The target is an MmcQ/YjbR family DNA-binding protein from the Sinorhizobium/Ensifer group.

Target sequence: MLTEELEKLALSLPGTQENAHFGTRDFRVGKRIFMSLPEAGRVVFKFTRDQQRMLLEMEPGVCAAVPGGWGDRGWTSLYFVGADEELIRQSMETAWRNVAPKNLVRKNGRH

Starting binder sequence: QFLFNGLSREEQIELASKLLRRERERARAANPGISEAEVEARAGALLDAMAPLLEGPDIYNLLRQ

This is the structural model for those sequences.
Amino acid sequence: MLTEELEKLALSLPGTQENAHFGTRDFRVGKRIFMSLPEAGRVVFKFTRDQQRMLLEMEPGVCAAVPGGWGDRGWTSLYFVGADEELIRQSMETAWRNVAPKNLVRKNGRH
Amino acid sequence: QFLFNGLSREEQIELASKLLRRERERARAANPGISEAEVEARAGALLDAMAPLLEGPDIYNLLRQ
Repeated sequence: MLTEELEKLALSLPGTQENAHFGTRDFRVGKRIFMSLPEAGRVVFKFTRDQQRMLLEMEPGVCAAVPGGWGDRGWTSLYFVGADEELIRQSMETAWRNVAPKNLVRKNGRH
Repeated sequence: QFLFNGLSREEQIELASKLLRRERERARAANPGISEAEVEARAGALLDAMAPLLEGPDIYNLLRQ
């Protein structure tokens, strides 16, 4: 998956806005960030600790917890170049659902 | 594919079963000399990691068999 494809997918999620400040690109819905692009080839998603643990167990070659307190709070790096695109899409939607207002989650066709 | 939220019970069972089979296949491919006990230990670790995401202990108990 190309970075531009990842960006377009993120912006297709209801209510998502991008901030591109300080060389870091953050994507948020409402006031909460669910995704960032800190460097080429790496995306960071906001997961719950349970989601993070499952992903780290399932895909240890693709993902890693962000070091320190951010990782302890569920923030997880995925190295998306050459990775399964469906994994990236599912991870992004999961992160968005974690922070999106409930009314937006229902409008996206999920309960 | 690892997202269980919004799936029916049957869909969760099907997805979790698929992921566990894939984990066993990956374990064997990564280490052709791996014992079946180690293959099942890796699958069990993944199942334990799934457990908080499944819609109840009955799905976990079914898959653990």

Every structure and binding outcome here is computed, and none has been measured.

## Variant 1: L46A, M50V, L53F

Together, L46A, M50V and L53F in the binder's second helix are predicted to be damaging relative to the starting design, which remains the reference. The original side chains cover a stretch of target helix: L46 rests on target E57 and M58, M50 on target M54, and L53 on target D50, Q51 and M54. The variant has no reliable pose. Shrinking two side chains while enlarging a third may spoil the fit, but their effects cannot be separated.

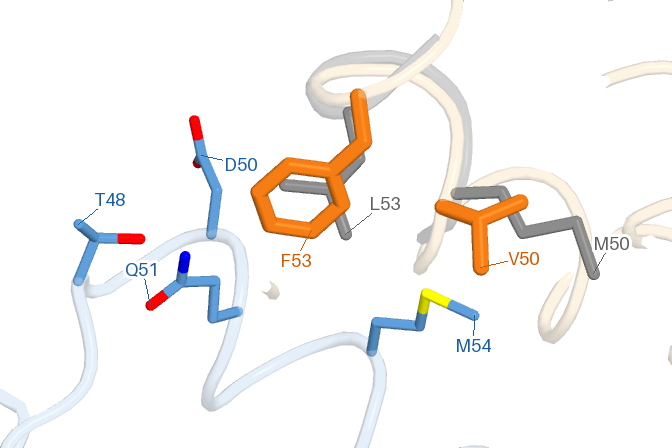
Binder L53F and M50V, overlaid on the reference pose, with old side chains gray, new ones orange, and target T48, D50, Q51 and M54 blue. Dashes in these pictures mark polar contacts in a single prediction; the text goes by what most predictions agree on, which may be fewer bonds.

## Variant 2: F2Y, L46R, A49S

The combination of F2Y, L46R and A49S is predicted to be damaging. In the reference, F2 in the binder's N-terminal loop sits among target L55, M58, L87, Q90 and S91, while binder L46 and A49 meet target E57. All three replacements add polarity, which may be costly to bury, although the variant's placement is too uncertain to show this.

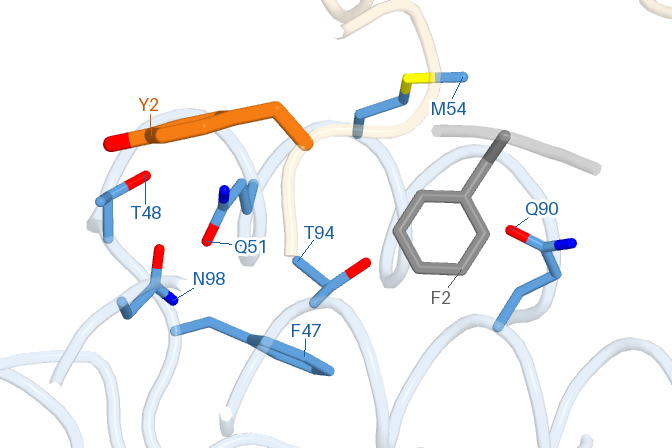
Binder F2Y, overlaid on the reference pose, with target F47, Q51, M54, Q90 and T94.

## Variant 3: F2M

On its own, F2M is predicted to be damaging. Methionine keeps binder position 2 hydrophobic, but offers target L55, M58 and L87 a flexible chain in place of a flat ring. No dependable pose emerges, so a preference for the ring's shape is an inference.

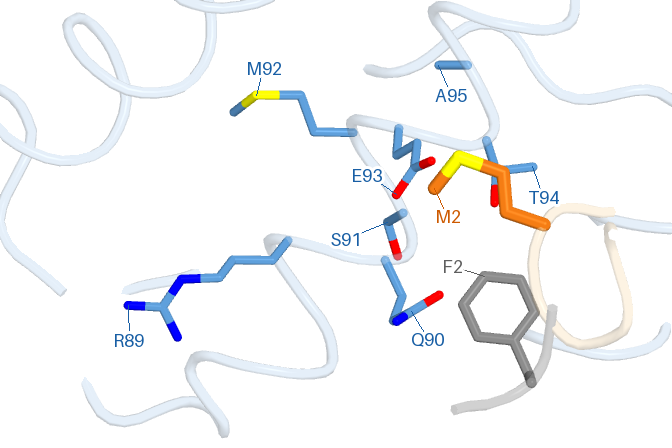
Binder F2M, overlaid on the reference pose, with target Q90, S91 and T94.

## Variant 4: F2Y, L19P, A45L

Making F2Y, L19P and A45L at once is predicted to be damaging. Binder F2 and L19 both lean on target M58 in the reference, and binder A45 only grazes target E57. The new contacts are unresolved. Proline could disrupt the first helix, and tyrosine brings a hydroxyl to a largely nonpolar patch, but neither effect is isolated.

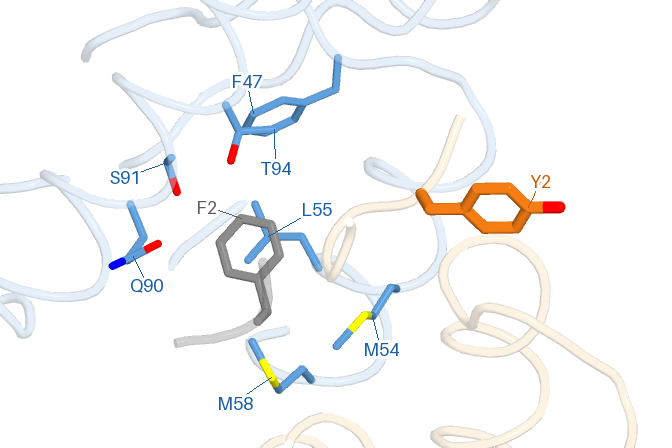
Binder F2Y, overlaid on the reference pose, with target M54, L55, M58, Q90 and S91.

## Variant 5: L3F

The loop replacement L3F is predicted to be advantageous, and this variant becomes the reference. Binder L3 contacts only target T94, whereas F3 also reaches target F47, Q51, M54, Q90 and S91. Next to it, binder F2 gains contact with target E86. The larger ring appears to span the space between two helical stretches of the target, which leucine leaves unfilled.

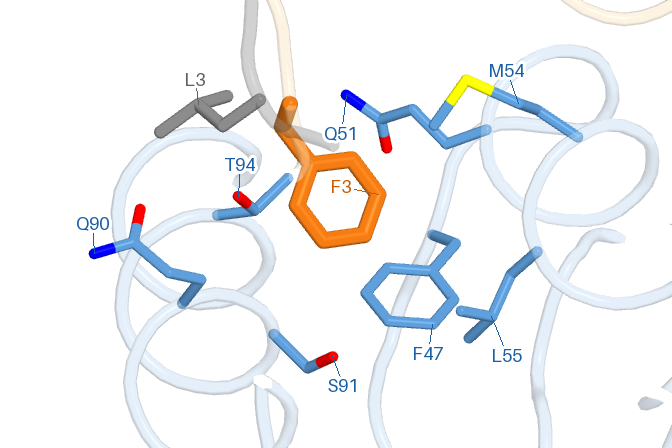
Binder L3F with target F47, Q51, M54, L55, Q90, S91 and T94.

## Variant 6: A37E

A37E, in the binder's second helix, is predicted to be tolerated, with essentially no change, and is not carried forward. Neither alanine nor glutamate makes lasting contact with the target here, which probably explains why the added charge matters so little.

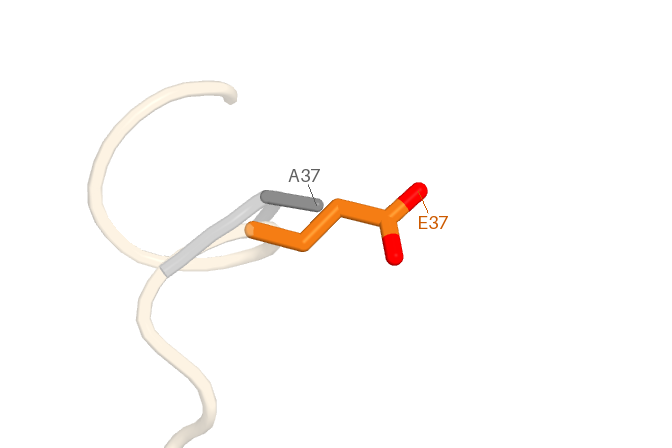
Binder A37E, with no target residue near enough to draw.

## Variant 7: F2L

F2L alone is predicted to be severely damaging. The reference's F2 lies against target M58, E86, L87 and Q90, and with leucine the binder cannot be placed reliably. Hydrophobicity seems insufficient here, perhaps because a shorter, branched side chain cannot reproduce the ring's broad face.

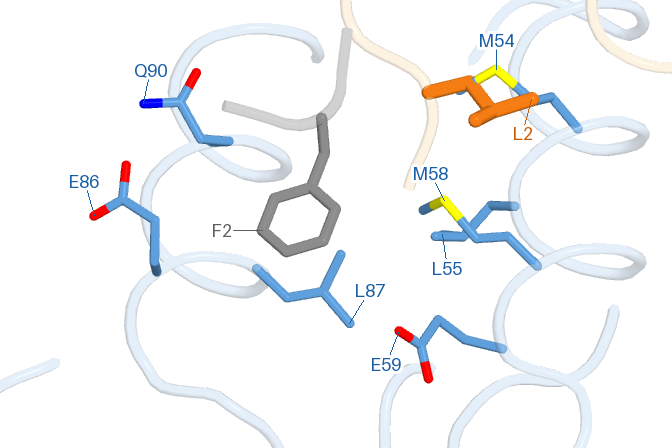
Binder F2L, overlaid on the reference pose, with target M58, E86, L87 and Q90.

## Variant 8: F3L, A45K, A49V

As a set, F3L, A45K and A49V are predicted to be damaging. F3L removes the ring that reaches target F47 and M54, undoing the gain of variant 5, and may be explanation enough. Valine also adds bulk where binder A49 meets target R53, M54 and E57. With the pose uncertain, there is no telling whether binder K45 pairs with target E57.

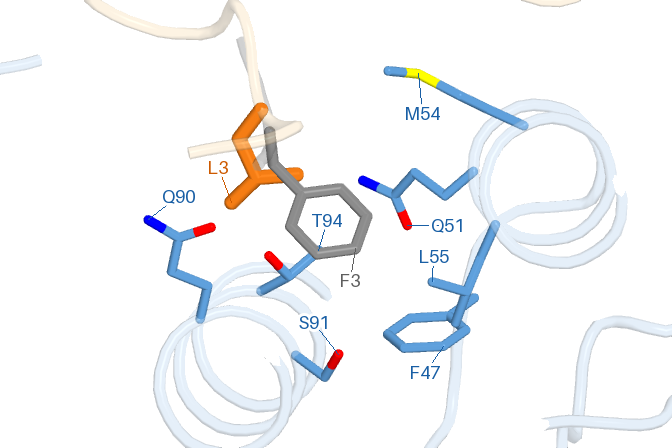
Binder F3L with target F47, Q51, M54, Q90 and T94.

## Variant 9: R26N

In the binder's first helix, R26N is predicted to be strongly damaging. R26 forms a salt bridge with E59 in a target loop, and the variant has no trustworthy pose. Asparagine is shorter and neutral, suggesting that this position needs arginine's charge, its reach, or both.

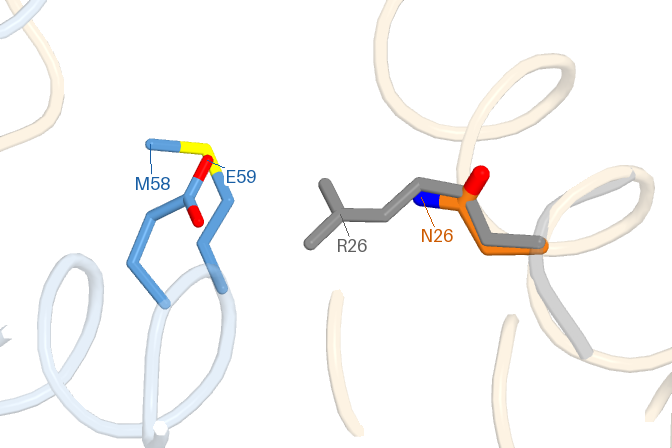
Binder R26N, overlaid on the reference pose, with target M58 and E59.

## Variant 10: F2M, N5T, A45R

Combining F2M, N5T and A45R is predicted to be advantageous, and all three pass into the new reference. Where binder A45 merely brushes target E57, R45 lies against it and forms a salt bridge. Binder M2 contacts target L55, M58, L87, Q90 and S91, with a backbone hydrogen bond to Q90. Binder N5 scarcely reaches target R97, and T5 has no stable partner.

Elsewhere, binder F3 loses contact with target F47 and Q90, and binder E23 comes close to the similarly charged target E57. The new salt bridge plausibly outweighs these costs, especially as F2M alone is damaging in variant 3, but A45R is not tested separately.

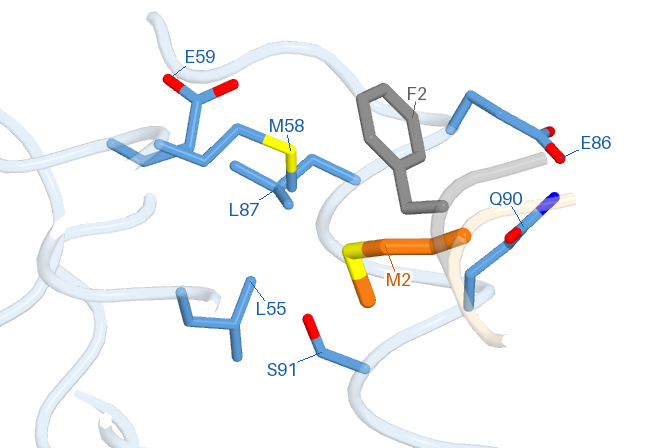
Binder F2M with target L55, M58, L87, Q90 and S91.

## Variant 11: F3W, L46K, A49I

The variant carrying F3W, L46K and A49I is predicted to be severely damaging. In the reference, binder F3 fits against target Q51, M54, L55 and T94, binder L46 against target E57 and M58, and binder A49 against target M54. Tryptophan and isoleucine may crowd these sites, and lysine may suit M58 poorly. No reliable pose is available to distinguish these possibilities.

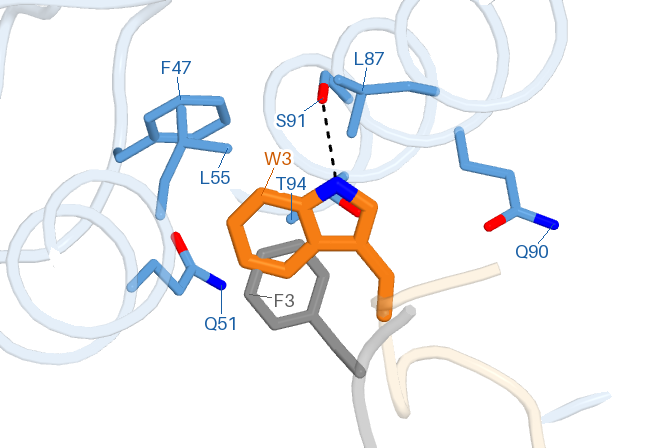
Binder F3W with target F47, Q51, L55, L87 and T94.

## Variant 12: R22P, L46Q, L53F

Jointly, R22P, L46Q and L53F are predicted to be highly damaging. Proline removes the side chain that forms a salt bridge from binder position 22 to target E59, and may distort the first helix. The other replacements alter the binder leucines covering target M58 and M54. The variant's contacts cannot be established, and any of the three could contribute.

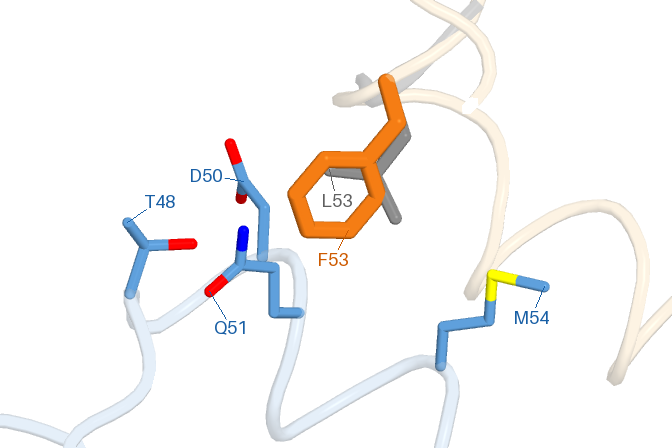
Binder L53F, overlaid on the reference pose, with target T48, D50, Q51 and M54.

## Variant 13: F3P

By itself, F3P is predicted to be severely damaging. It takes away the ring that nestles among target Q51, M54, L55 and T94, and no credible pose remains. Proline is probably too small to fill that space, and its constrained backbone may also reshape the binder's loop.

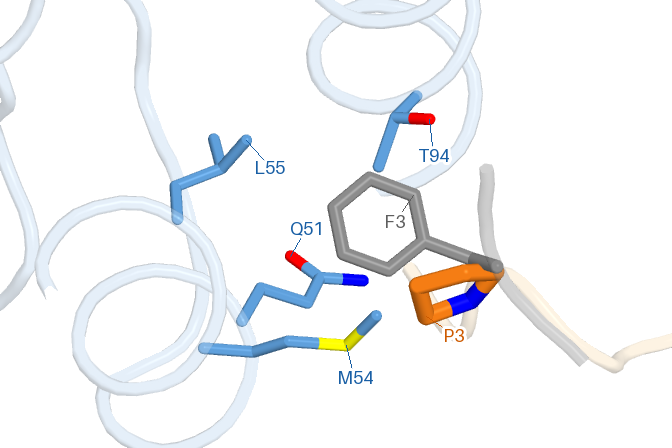
Binder F3P, overlaid on the reference pose, with target Q51, M54, L55 and T94.

## Variant 14: T5Q, R26I, R42N

Introducing T5Q, R26I and R42N is predicted to be strongly damaging. Binder T5 has no stable target contact, and R42 only skims target E57. Binder R26, however, pairs with target E59 and hydrogen-bonds to the backbone of target M58. An isoleucine side chain can do neither, so R26I is the likeliest cause given variant 9, although the new pose is unresolved.

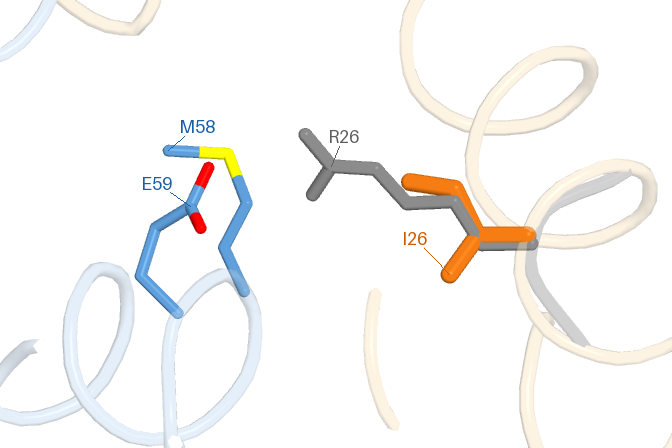
Binder R26I, overlaid on the reference pose, with target M58 and E59.

## Variant 15: Q1Y, M2K, R26D

Q1Y, M2K and R26D together are predicted to be highly damaging. Binder Q1 hardly meets target Q90, so the other replacements are more suspect. In the reference geometry, lysine would bring charge among target L55, M58 and L87, and aspartate would turn attraction to target E59 into repulsion. The variant itself cannot be positioned with confidence.

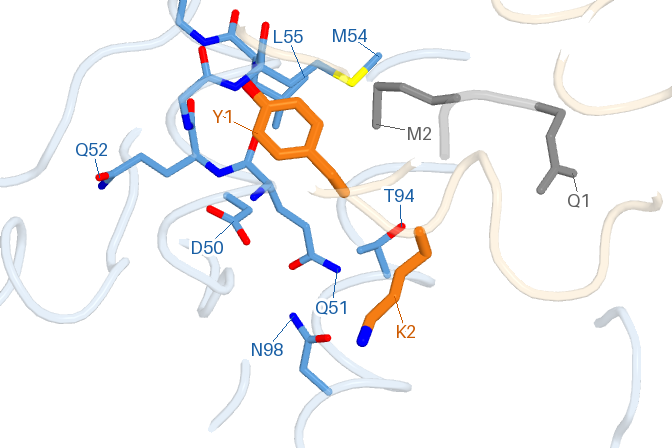
Binder M2K and Q1Y, overlaid on the reference pose, with target Q51, M54, L55, T94 and N98.

## Variant 16: M2F

Returning to phenylalanine with M2F is predicted to be advantageous, making this variant the reference. Binder F2 keeps methionine's contacts with target M58 and L87 and the backbone hydrogen bond to target Q90, and meets target E86 in place of L55 and S91. Binder F3 gains target F47, Q90 and S91, while binder R26 loses its hydrogen bond to the target M58 backbone. The ring at position 2 may help partly by seating its neighbour better.

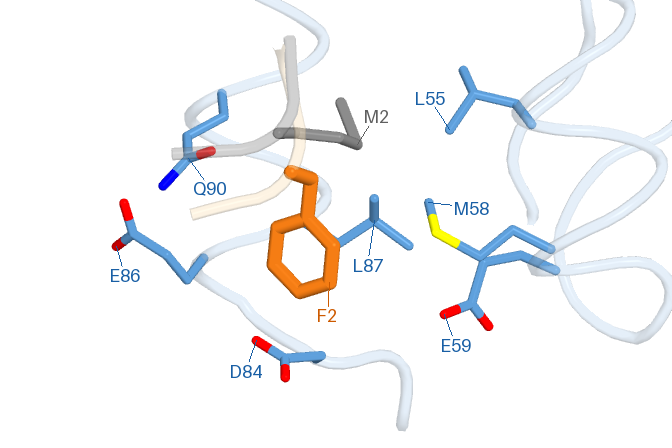
Binder M2F with target L55, M58, E86, L87 and Q90.

## Variant 17: L19Y, R22H, A49W

With L19Y, R22H and A49W, the combined change is predicted to be severely damaging. Bulky rings replace binder L19, which touches target M58, and binder A49, which touches target E57. Histidine, shorter and mostly neutral, is unlikely to preserve R22's salt bridge to target E59. Crowding and lost charge are both plausible, but there is no dependable pose to confirm either.

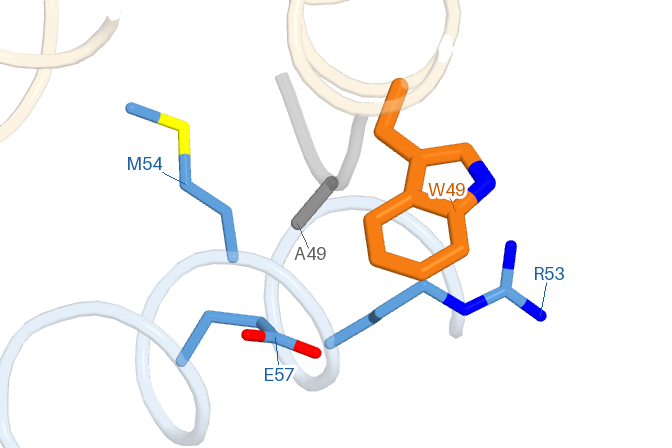
Binder A49W with target R53, M54 and E57.

## Variant 18: F2S

The single replacement F2S is predicted to be strongly damaging. Binder F2 engages target M58, E86, L87 and Q90, whereas serine holds no persistent contact. Binder F3 also loses target F47, though binder R26 regains its hydrogen bond to the target M58 backbone. A small polar side chain apparently leaves the hydrophobic patch uncovered.

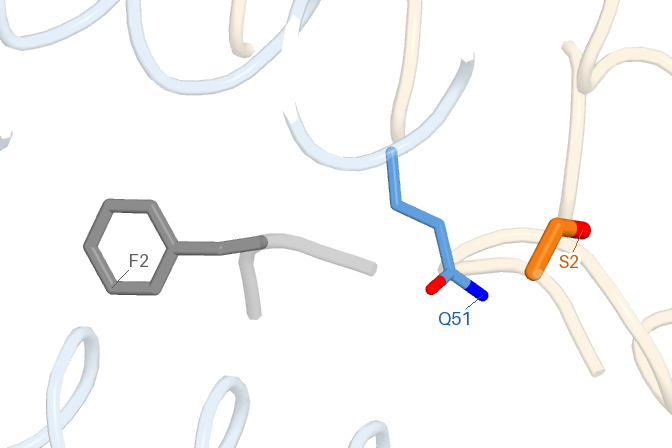
Binder F2S, with the reference binder overlaid on the new pose and target Q51 drawn.

## Variant 19: M50Y

M50Y, in the binder's second helix, is predicted to be highly damaging. Binder M50 rests on target M54, and the tyrosine variant has no reliable placement. Binder F3, F4 and L53 also gather around M54, so a rigid ring with a hydroxyl may not fit where flexible methionine does.

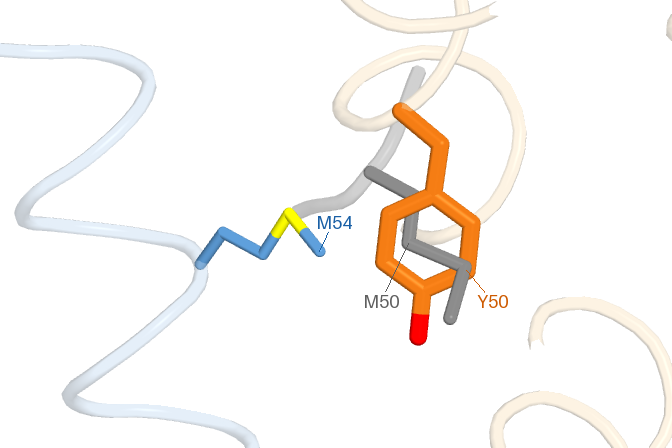
Binder M50Y with target M54.

## The resulting design

Variant 16 is the best design overall. It differs from the start by L3F, N5T and A45R, and is predicted to be far better, with a confidently modelled interface.

Final binder sequence: QFFFTGLSREEQIELASKLLRRERERARAANPGISEAEVEARAGRLLDAMAPLLEGPDIYNLLRQ

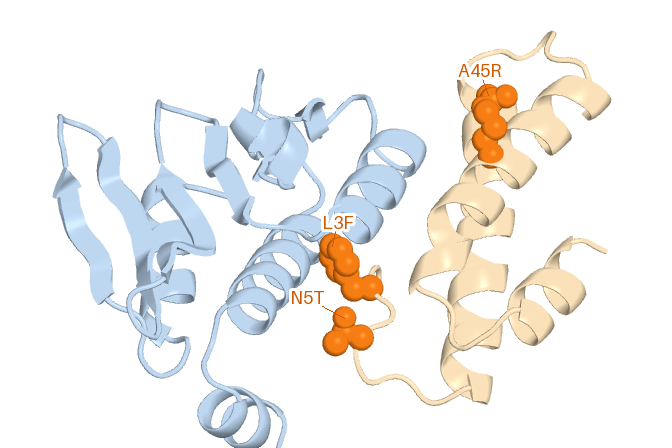
The whole final complex, with the target pale blue, the binder pale orange, and side chains that differ from the start as orange spheres.

## What this target wants

The predictions favor phenylalanine at binder positions 2 and 3, with F2 on target M58, E86 and L87, and F3 among target F47, M54, L55, Q90, S91 and T94. Methionine, leucine and serine fare worse at position 2, as do leucine and proline at position 3.

They also favor positive charge facing the target's glutamates: binder R22 and R26 at target E59, and binder R45 at target E57. Only R26 is tested alone, and R45 shares its credit with N5T.

Over target M54 and M58, the favored design keeps nonpolar side chains at binder F4, L19, L46, M50 and L53, with a small A49 alongside. The predictions argue directly against tyrosine at position 50. More tentatively, because the replacements come in groups, they argue against polar residues at 46, added bulk at 49 or 53, and proline in the first helix.